# Designing a minibinder for a DUF2147 protein

How can one small protein fit an exposed strand edge, a greasy patch and a cluster of acidic loops at once? This site on a DUF2147 domain-containing protein from Nitrosomonadales presents all three to a 94-residue minibinder.

Target sequence: MGAQADITGLWQEYDDDTGKVDALIRISRKADNTYEGAIEKVVEQPGIPSETECSHCTGELHNHPMLGLRILWGMKRHDKLHYEDGEILDPDDGKIYHCSIRLSEDGKTLQVTGFINFSWIGQSEIWRRSE

Starting binder: MTAATLTLIRPDASERFALEVYDEDGRPVEVNGIEPGQVLTPEEAQAGLREAVAIARERARRNPDLTARWRIRYVADVVDVEVAGLRIRVRRLR

A model of the two together, with the target as the first chain:
Amino acid sequence: MGAQADITGLWQEYDDDTGKVDALIRISRKADNTYEGAIEKVVEQPGIPSETECSHCTGELHNHPMLGLRILWGMKRHDKLHYEDGEILDPDDGKIYHCSIRLSEDGKTLQVTGFINFSWIGQSEIWRRSE
Amino acid sequence: MTAATLTLIRPDASERFALEVYDEDGRPVEVNGIEPGQVLTPEEAQAGLREAVAIARERARRNPDLTARWRIRYVADVVDVEVAGLRIRVRRLR
């Protein structure tokens, strides 16, 4: 049984502007075999206030606490390294995007790609496993 | 430091692309020797996008006043991305 065989676990997400970890995301596998992820920790930067609520989220998520906020859901494993058909919430703009994820062969990084419906290109970020 | 990139979404192997990169003054920025209007395979376009983002990341590293925040605009078969003072234009060809 190989450790880190799927995307479950704790992952470091990075701030685009500073390059530093700004959140820890826990990804878990649900009973229906889809994967979802929620913010387990918000990493604050000295002297810079962190948002504690999702002020740009809409509906029932408006002002939802950042801690515990589900940001990723519905991911389906298509093969060893590729997960598709999910959705990801960007707390910075409150918008939901289609999501695909590629797990690295060593199991230590994710390429998380967000894109709008029918798009042929998306923006990808790298998350690193936290242990 | 974690690198972000632009990723083609499940391109068909027969699809073709063009890639152009400009700086904030509108001057062309060379990426992998790609010429304006050069027809790229999906693999070539993806490699070019990766290099363009690498150039953007280096610019942000050298000038802390530049933001690494991405702005993406979609117009039919043309996508414009703005990051770290670069404008990256990729077009899906017929």
């Amino acid at each position: 049984m190989g450790a880190q065989a799927d995307i479950t676990g704790l992952w470091q997400e990075y701030d685009d502007d500073t390059g530093k970890v700004d959140a820890l995301i826990r990804i878990s596998r649900k009973a229906d075999n889809t994967y979802e992820g929620a913010i387990e920790k918000v990493v604050e930067q000295p002297g810079i206030p962190s948002e504690t609520e999702c002020s740009h989220c809409t509906g029932e998520l408006h002002n939802h606490p950042m801690l515990g906020l589900r940001i990723l859901w519905g991911m389906k494993r298509h093969d060893k390294l590729h997960y598709e058909d999910g959705e990801i919430l960007d707390p910075d703009d409150g918008k939901i995007y289609h999501c695909s994820i590629r797990l690295s062969e060593d199991g230590k990084t994710l390429q998380v790609t967000g894109f709008i419906n029918f798009s042929w290109i998306g923006q990808s970020e790298i998350w690193r496993r936290s242990e | 430091m974690t690198a972000a990139t632009l990723t083609l979404i499940r391109p068909d192997a027969s699809e073709r692309f063009a890639l152009e990169v400009y700086d904030e003054d509108g001057r062309p920025v060379e990426v992998n020797g790609i010429e304006p209007g050069q027809v790229l395979t999906p693999e070539e376009a993806q490699a070019g996008l990766r290099e363009a983002v690498a150039i953007a990341r280096e610019r942000a590293r050298r000038n802390p006043d530049l933001t690494a925040r991405w702005r993406i605009r979609y117009v039919a078969d043309v996508v414009d991305v703005e990051v770290a003072g670069l404008r990256i234009r990729v077009r899906r060809l017929r």

Initially, the binder's first strand pairs with the target's edge, with backbone hydrogen bonds from T5, T7 and the following loop residue I9 to target S124, G122 and W120, respectively. Binder L8, F17, V79, V90 and R92 gather around target W120, while R10 forms a salt bridge with target E84.

All structures here are modeled, so read every outcome as a prediction rather than a measurement. Each step is compared with the parent sequence, the best design so far. Residues belong to the binder unless marked as the target's.

## Step 1

Problem: Does the G33→E/T67→R/W70→P variant enhance binding to the target?

Solution: No, predicted binding is about the same, and the parent sequence stays. In a binder loop, R67 turns a hydrogen bond with target D17 into a salt bridge, P70 still rests against target Q123, and R69 gains a salt bridge to target D90. E33 makes no lasting contact. T2 and L8 lose their packing with target Y14 and I121, respectively, perhaps offsetting the gains.

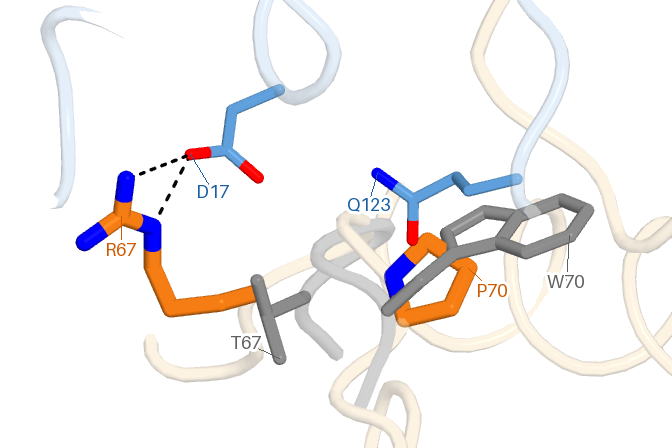
W70→P and T67→R near target D17 and Q123, with old side chains gray, new ones orange and target residues blue. These views use one predicted model apiece and draw its polar contacts as dashes; the description keeps to bonds found in a majority of the models.

## Step 2

Problem: What is the expected binding outcome of A3→S/D77→L/R92→P relative to the parent sequence?

Solution: Likely much impaired, with no reliable bound structure. Loop residues A3 and D77 only graze the target in the parent, whereas R92 lies against target W120. Proline may remove that packing and distort the fifth strand.

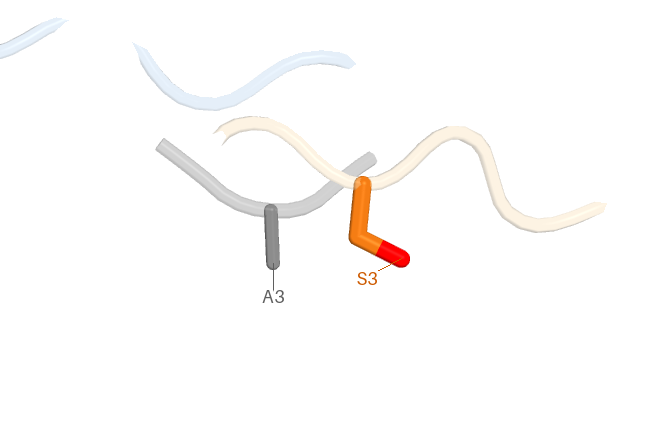
A3→S, with no target residue near enough to draw.

## Step 3

Problem: Would T5→P/W70→P/R91→E disrupt binding to the target?

Solution: Yes, predicted binding is severely disrupted, and the binder's placement becomes uncertain. P70 is tolerated in step 1, and R91 hardly reaches target W120. Suspicion falls on position 5, which pairs with target S124, because proline lacks the amide hydrogen used in strand pairing.

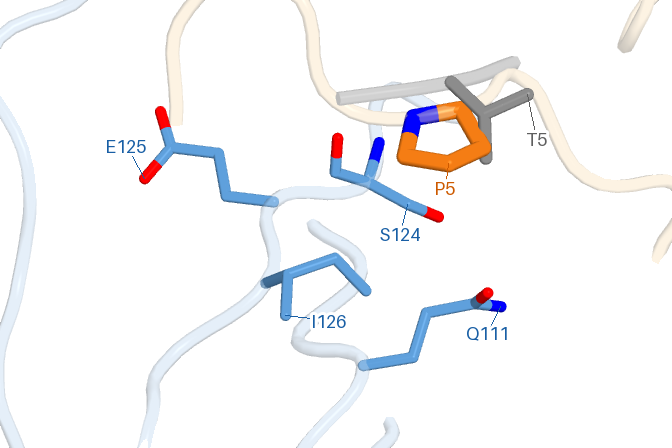
T5→P, laid onto the parent's pose, near target Q111, S124, E125 and I126.

## Step 4

Problem: Does L8→M/R10→E/L49→F compromise binding?

Solution: Yes, modeled binding is badly compromised, and no dependable complex emerges. E10 puts a negative charge where arginine pairs with target E84, suggesting repulsion. Changing L8, which meets target W120 and I121, or enlarging helix residue L49 may also contribute.

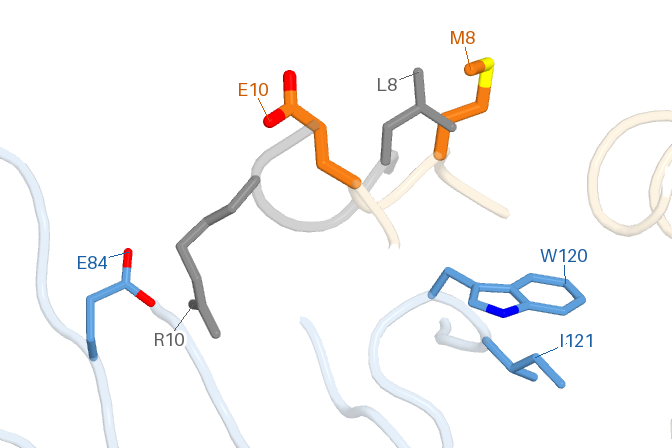
L8→M and R10→E near target E84, W120 and I121.

## Step 5

Problem: Does the I9→V/V79→F/R91→W variant enhance binding?

Solution: No, it reduces predicted binding. V9 keeps isoleucine's partners and W91 stays peripheral, but F79 in the fourth strand loses target W120. Y74 shifts from target I116 to target W120, and T2 leaves target I126. This repacking may outweigh a new salt bridge between R57 and target D16.

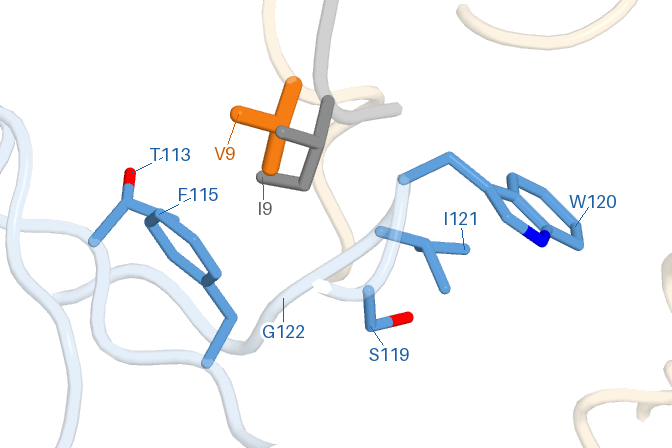
I9→V beside target F115, W120 and I121.

## Step 6

Problem: How is L6→H/A76→N/V79→F expected to bind relative to the parent sequence?

Solution: Likely far more weakly, with no trustworthy pose. In the parent, L6 and V79 both touch target I121, while A76 skims target W120. Polar histidine and bulky phenylalanine may fit this hydrophobic patch poorly.

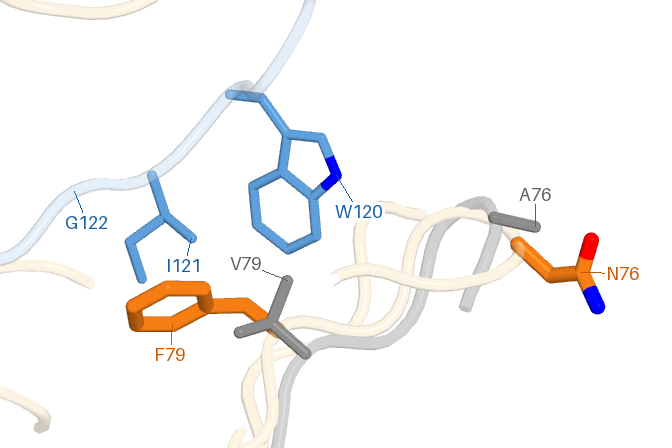
V79→F and A76→N, laid onto the parent's pose, near target W120, I121 and G122.

## Step 7

Problem: Would T5→S/L6→F/L49→G/R57→M disrupt binding?

Solution: Yes, severe disruption is predicted, leaving no reliable contacts to inspect. T5 and L6 sit in the pairing strand, at target S124 and I121, while helix residues L49 and R57 scarcely reach the target. Serine favors strands less than threonine does, and glycine destabilizes helices, so the binder's fold may suffer.

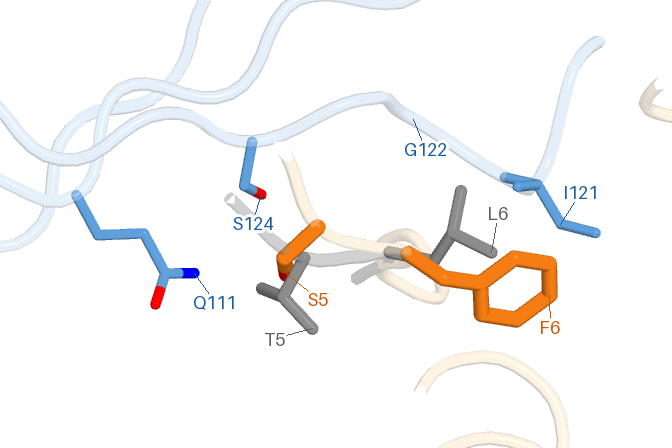
T5→S and L6→F near target Q111, I121, G122 and S124.

## Step 8

Problem: Does I9→T/R10→M/V78→A compromise binding?

Solution: Yes, predicted binding is heavily compromised. T9 keeps its packing and adds hydrogen bonds to the backbone of target S119 and W120, but M10 loses the salt bridge to target E84. Position 78 stays marginal. The lost charge, or a more polar group beside target F115, could be responsible.

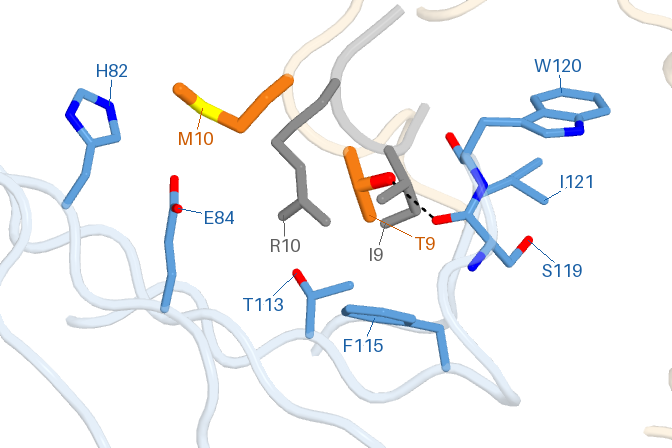
I9→T and R10→M near target E84, F115, S119 and W120.

## Step 9

Problem: Does the A4→R/A68→L/W70→P/I72→M variant enhance binding?

Solution: Yes, it enhances predicted binding and becomes the parent sequence. Where A4 hardly reaches the target, R4 forms salt bridges with target D16, D90 and E125 and a hydrogen bond with target Q123. Arginine's long, positively charged side chain plausibly suits this acidic cluster.

L68 gains a backbone hydrogen bond to target D17, P70 stays against target Q123, and the intervening R69 pairs with target D90 and D92. In the third strand, M72 adds packing with target I121. The substitutions arrive together, so none earns sole credit.

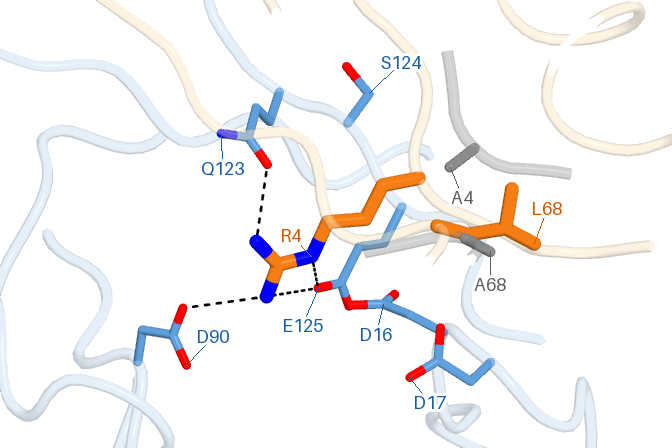
A4→R and A68→L near target D16, D17, D90, Q123 and E125.

## Step 10

Problem: What binding outcome is expected for T5→N/T7→S/L68→H/P70→N?

Solution: Likely greatly impaired relative to the parent sequence. Strand pairing survives, and S7 and N70 add hydrogen bonds to target Q111 and Q123, respectively. However, H68 loses the backbone bond to target D17, R69 its salt bridges to target D90 and D92, and R4 its bond to target Q123. A rearranged binder loop may be the cause.

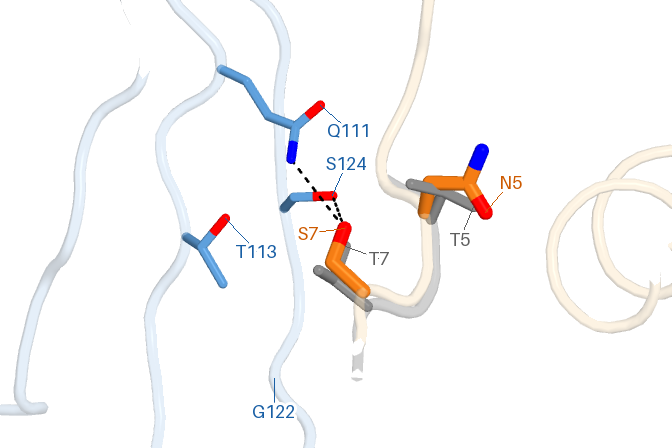
T7→S and T5→N near target Q111, T113, G122 and S124.

## Step 11

Problem: Would T7→V/R50→D/R91→E disrupt binding?

Solution: No, it enhances modeled binding, and all three substitutions join the parent sequence. V7 keeps the backbone bond to target G122 and exchanges a hydrogen bond to target S124 for packing. Valine shares threonine's branched, strand-favoring shape, which may matter more here than the hydroxyl. P70 gains a backbone bond to target Q123. Helix residue D50 has no lasting contact and E91 only brushes target W120, so contacts leave their roles unexplained.

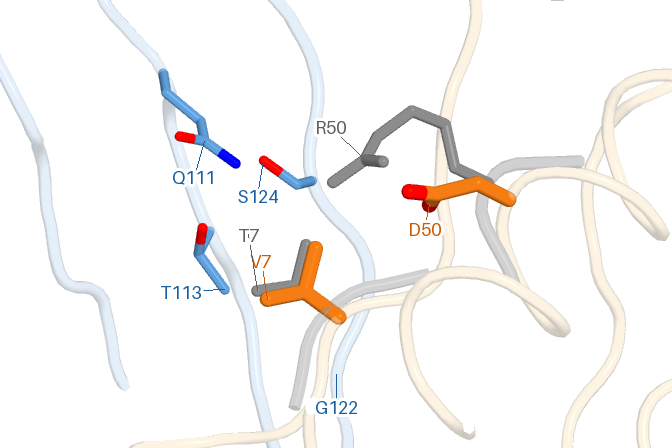
T7→V and R50→D, shown with target Q111, T113, G122 and S124.

## Step 12

Problem: Does L8→V/I9→T/F17→W/R92→W compromise binding?

Solution: Yes, predicted binding falls sharply. V8 and T9 both lose their packing against target W120, although T9 adds hydrogen bonds to the target backbone. W17 and W92 merely preserve existing contacts, and P70 loses its bond to target Q123. Thinner hydrophobic cover around target W120 is a plausible cause.

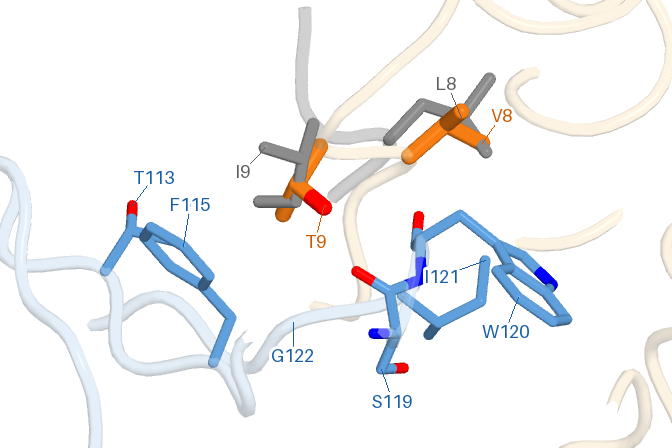
I9→T and L8→V near target F115, S119, W120 and I121.

## Step 13

Problem: Does the V7→N/F17→W/Y74→I variant enhance binding?

Solution: No, it greatly reduces predicted binding. N7 trades packing with target S124 for a hydrogen bond, and P70 loses its bond to target Q123. W17 and I74 still meet target W120 and I116, respectively. These modest changes hardly explain the drop, though asparagine's low strand propensity may contribute.

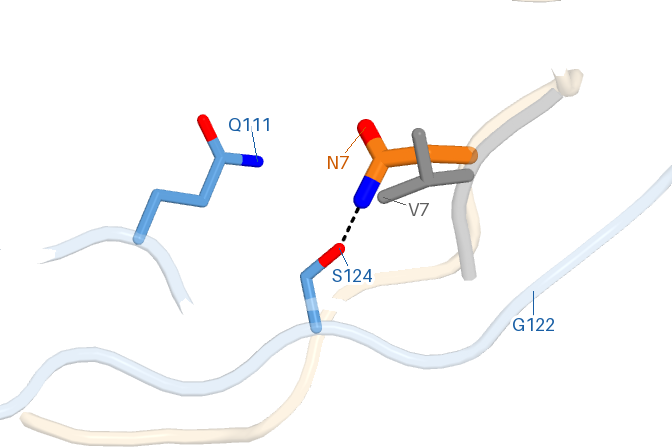
V7→N near target Q111, G122 and S124.

## Step 14

Problem: How is V7→T/I9→T/R10→D/V39→L expected to bind relative to the parent sequence?

Solution: Likely more weakly. T7 regains its hydrogen bond to target S124, and T9 bonds to the backbone of target S119 and W120, but D10 loses the salt bridge to target E84. L39 sits off the interface. As in step 8, extra hydrogen bonds apparently fail to repay the lost charge and hydrophobic surface.

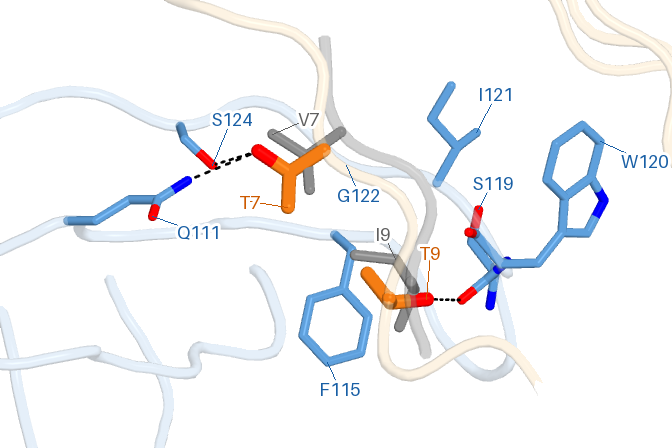
I9→T and V7→T near target F115, S119, W120 and S124.

## Step 15

Problem: Would T2→R/I9→T/M72→L disrupt binding?

Solution: Yes, modeled binding is strongly disrupted. Position 2 stays at the rim, T9 again adds bonds to the target backbone, and L72 keeps target Q123 but loses target I121. P70 also loses its backbone bond. Every variant carrying T9 so far fares worse, suggesting a hydrophobic preference, though none isolates it.

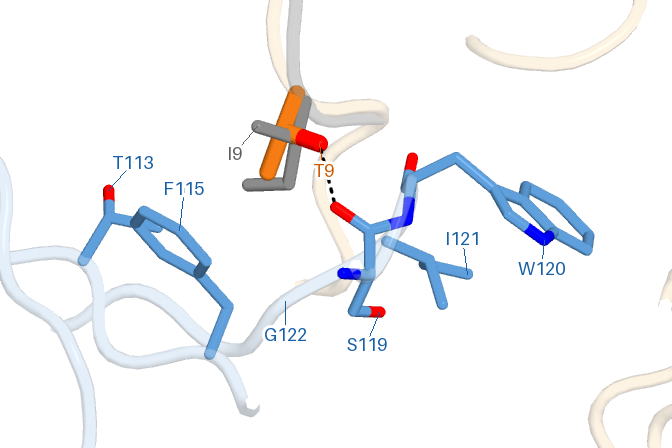
I9→T beside target F115, S119, W120 and I121.

## Step 16

Problem: Does R4→N/M72→S/Y74→E compromise binding?

Solution: Yes, a large loss of binding is predicted. Neutral N4 hydrogen-bonds to target D16 but cannot replace arginine's salt bridges. S72 gives up packing with target I121 and Q123, and E74 leaves target I116 for target S119. R69 also loses a salt bridge to target D93. Both the charged and the hydrophobic losses probably contribute.

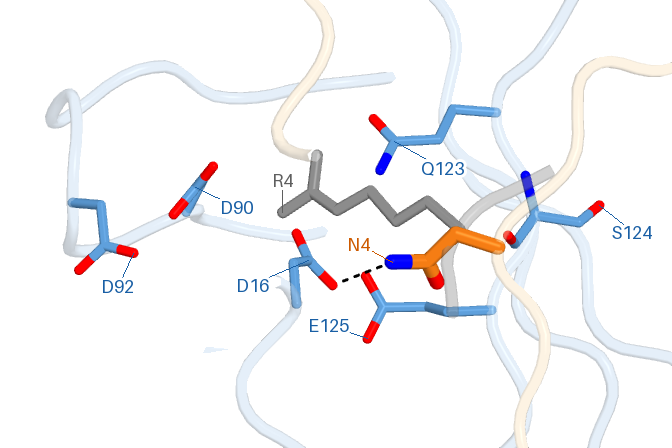
R4→N near target D16, D90, Q123 and E125.

## Step 17

Problem: Does the L6→F/M72→V/V79→L variant enhance binding?

Solution: No, it reduces predicted binding. F6 gains packing with target I121 and Q123, but the shorter V72 withdraws from both, and L79 loses target W120. R69 shifts from target D90 and D93 to target D15 and D17. The added ring seemingly cannot offset these changes.

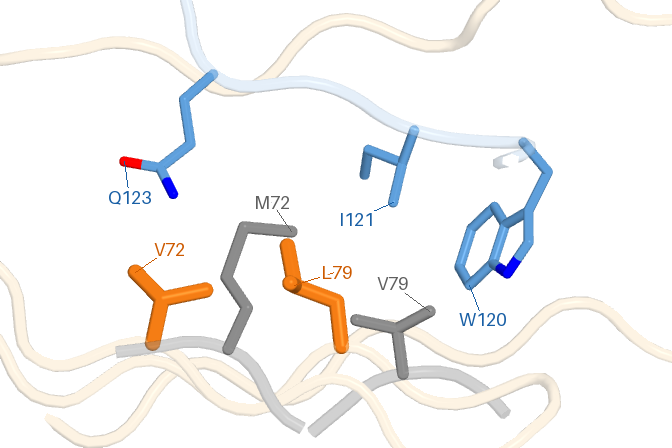
V79→L and M72→V near target W120, I121 and Q123.

## Step 18

Problem: What is the expected binding outcome of M1→N/R4→H/T5→N?

Solution: Likely impaired relative to the parent sequence. N1 only grazes target I126, and N5 preserves backbone pairing with target S124, although V7 loses its packing there. H4 hydrogen-bonds to target Q123 and E125 but forms no salt bridges. Shorter and mostly neutral, histidine probably serves the acidic cluster less well than arginine.

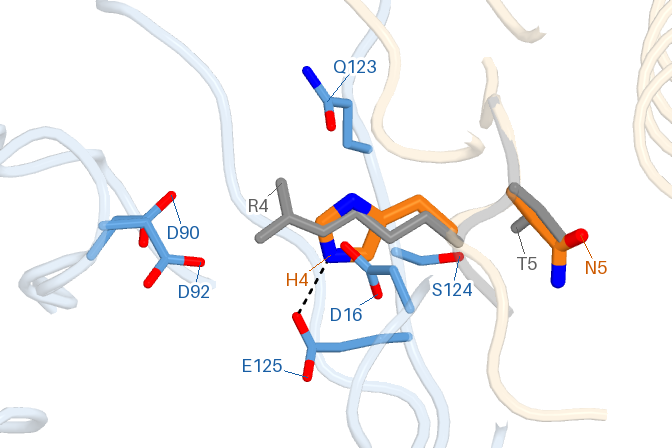
R4→H and T5→N near target D16, D90, Q123, S124 and E125.

## What this target asks of a binder

The best design comes from step 11 and is predicted to bind far better than the start, with a confidently modeled interface. It carries A4→R/T7→V/R50→D/A68→L/W70→P/I72→M/R91→E.

Final binder: MTARTLVLIRPDASERFALEVYDEDGRPVEVNGIEPGQVLTPEEAQAGLDEAVAIARERARRNPDLTLRPRMRYVADVVDVEVAGLRIRVERLR

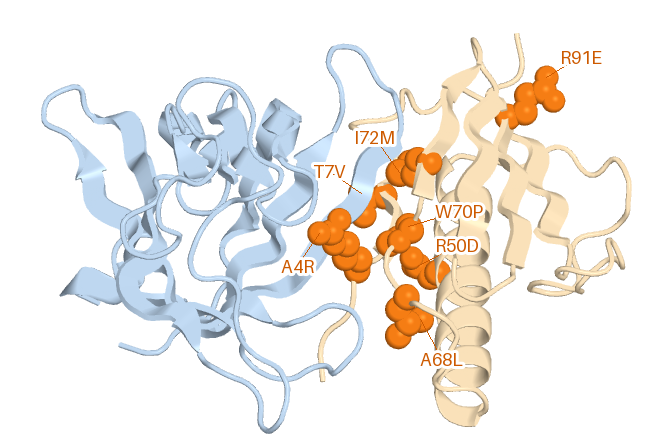
The final complex, with the target pale blue, the binder pale orange and side chains that differ from the start as orange spheres.

Because substitutions come in groups, the preferences at single positions are inferences. The predictions favor backbone pairing along the target's edge through branched residues: T5, V7 and I9. They also favor hydrophobic cover, with I9 on target F115, Y74 on target I116, a long, flexible M72 reaching target I121, and L8, I9, F17, V79, V90 and R92 surrounding target W120.

Around that patch, they favor long, positive side chains: R4 for target D16, D90 and E125, R10 for target E84, and R69 for target D16, D90, D92 and D93. L68 and P70 may help position R69 through their backbone bonds to target D17 and Q123.

The predictions argue against proline in strands, removing the charge at positions 4 or 10, a polar residue at 9, a shorter one at 72 and a bulkier one at 79. Added hydrogen bonds repeatedly accompany weaker predicted binding, so weigh each against the packing or salt bridge it displaces.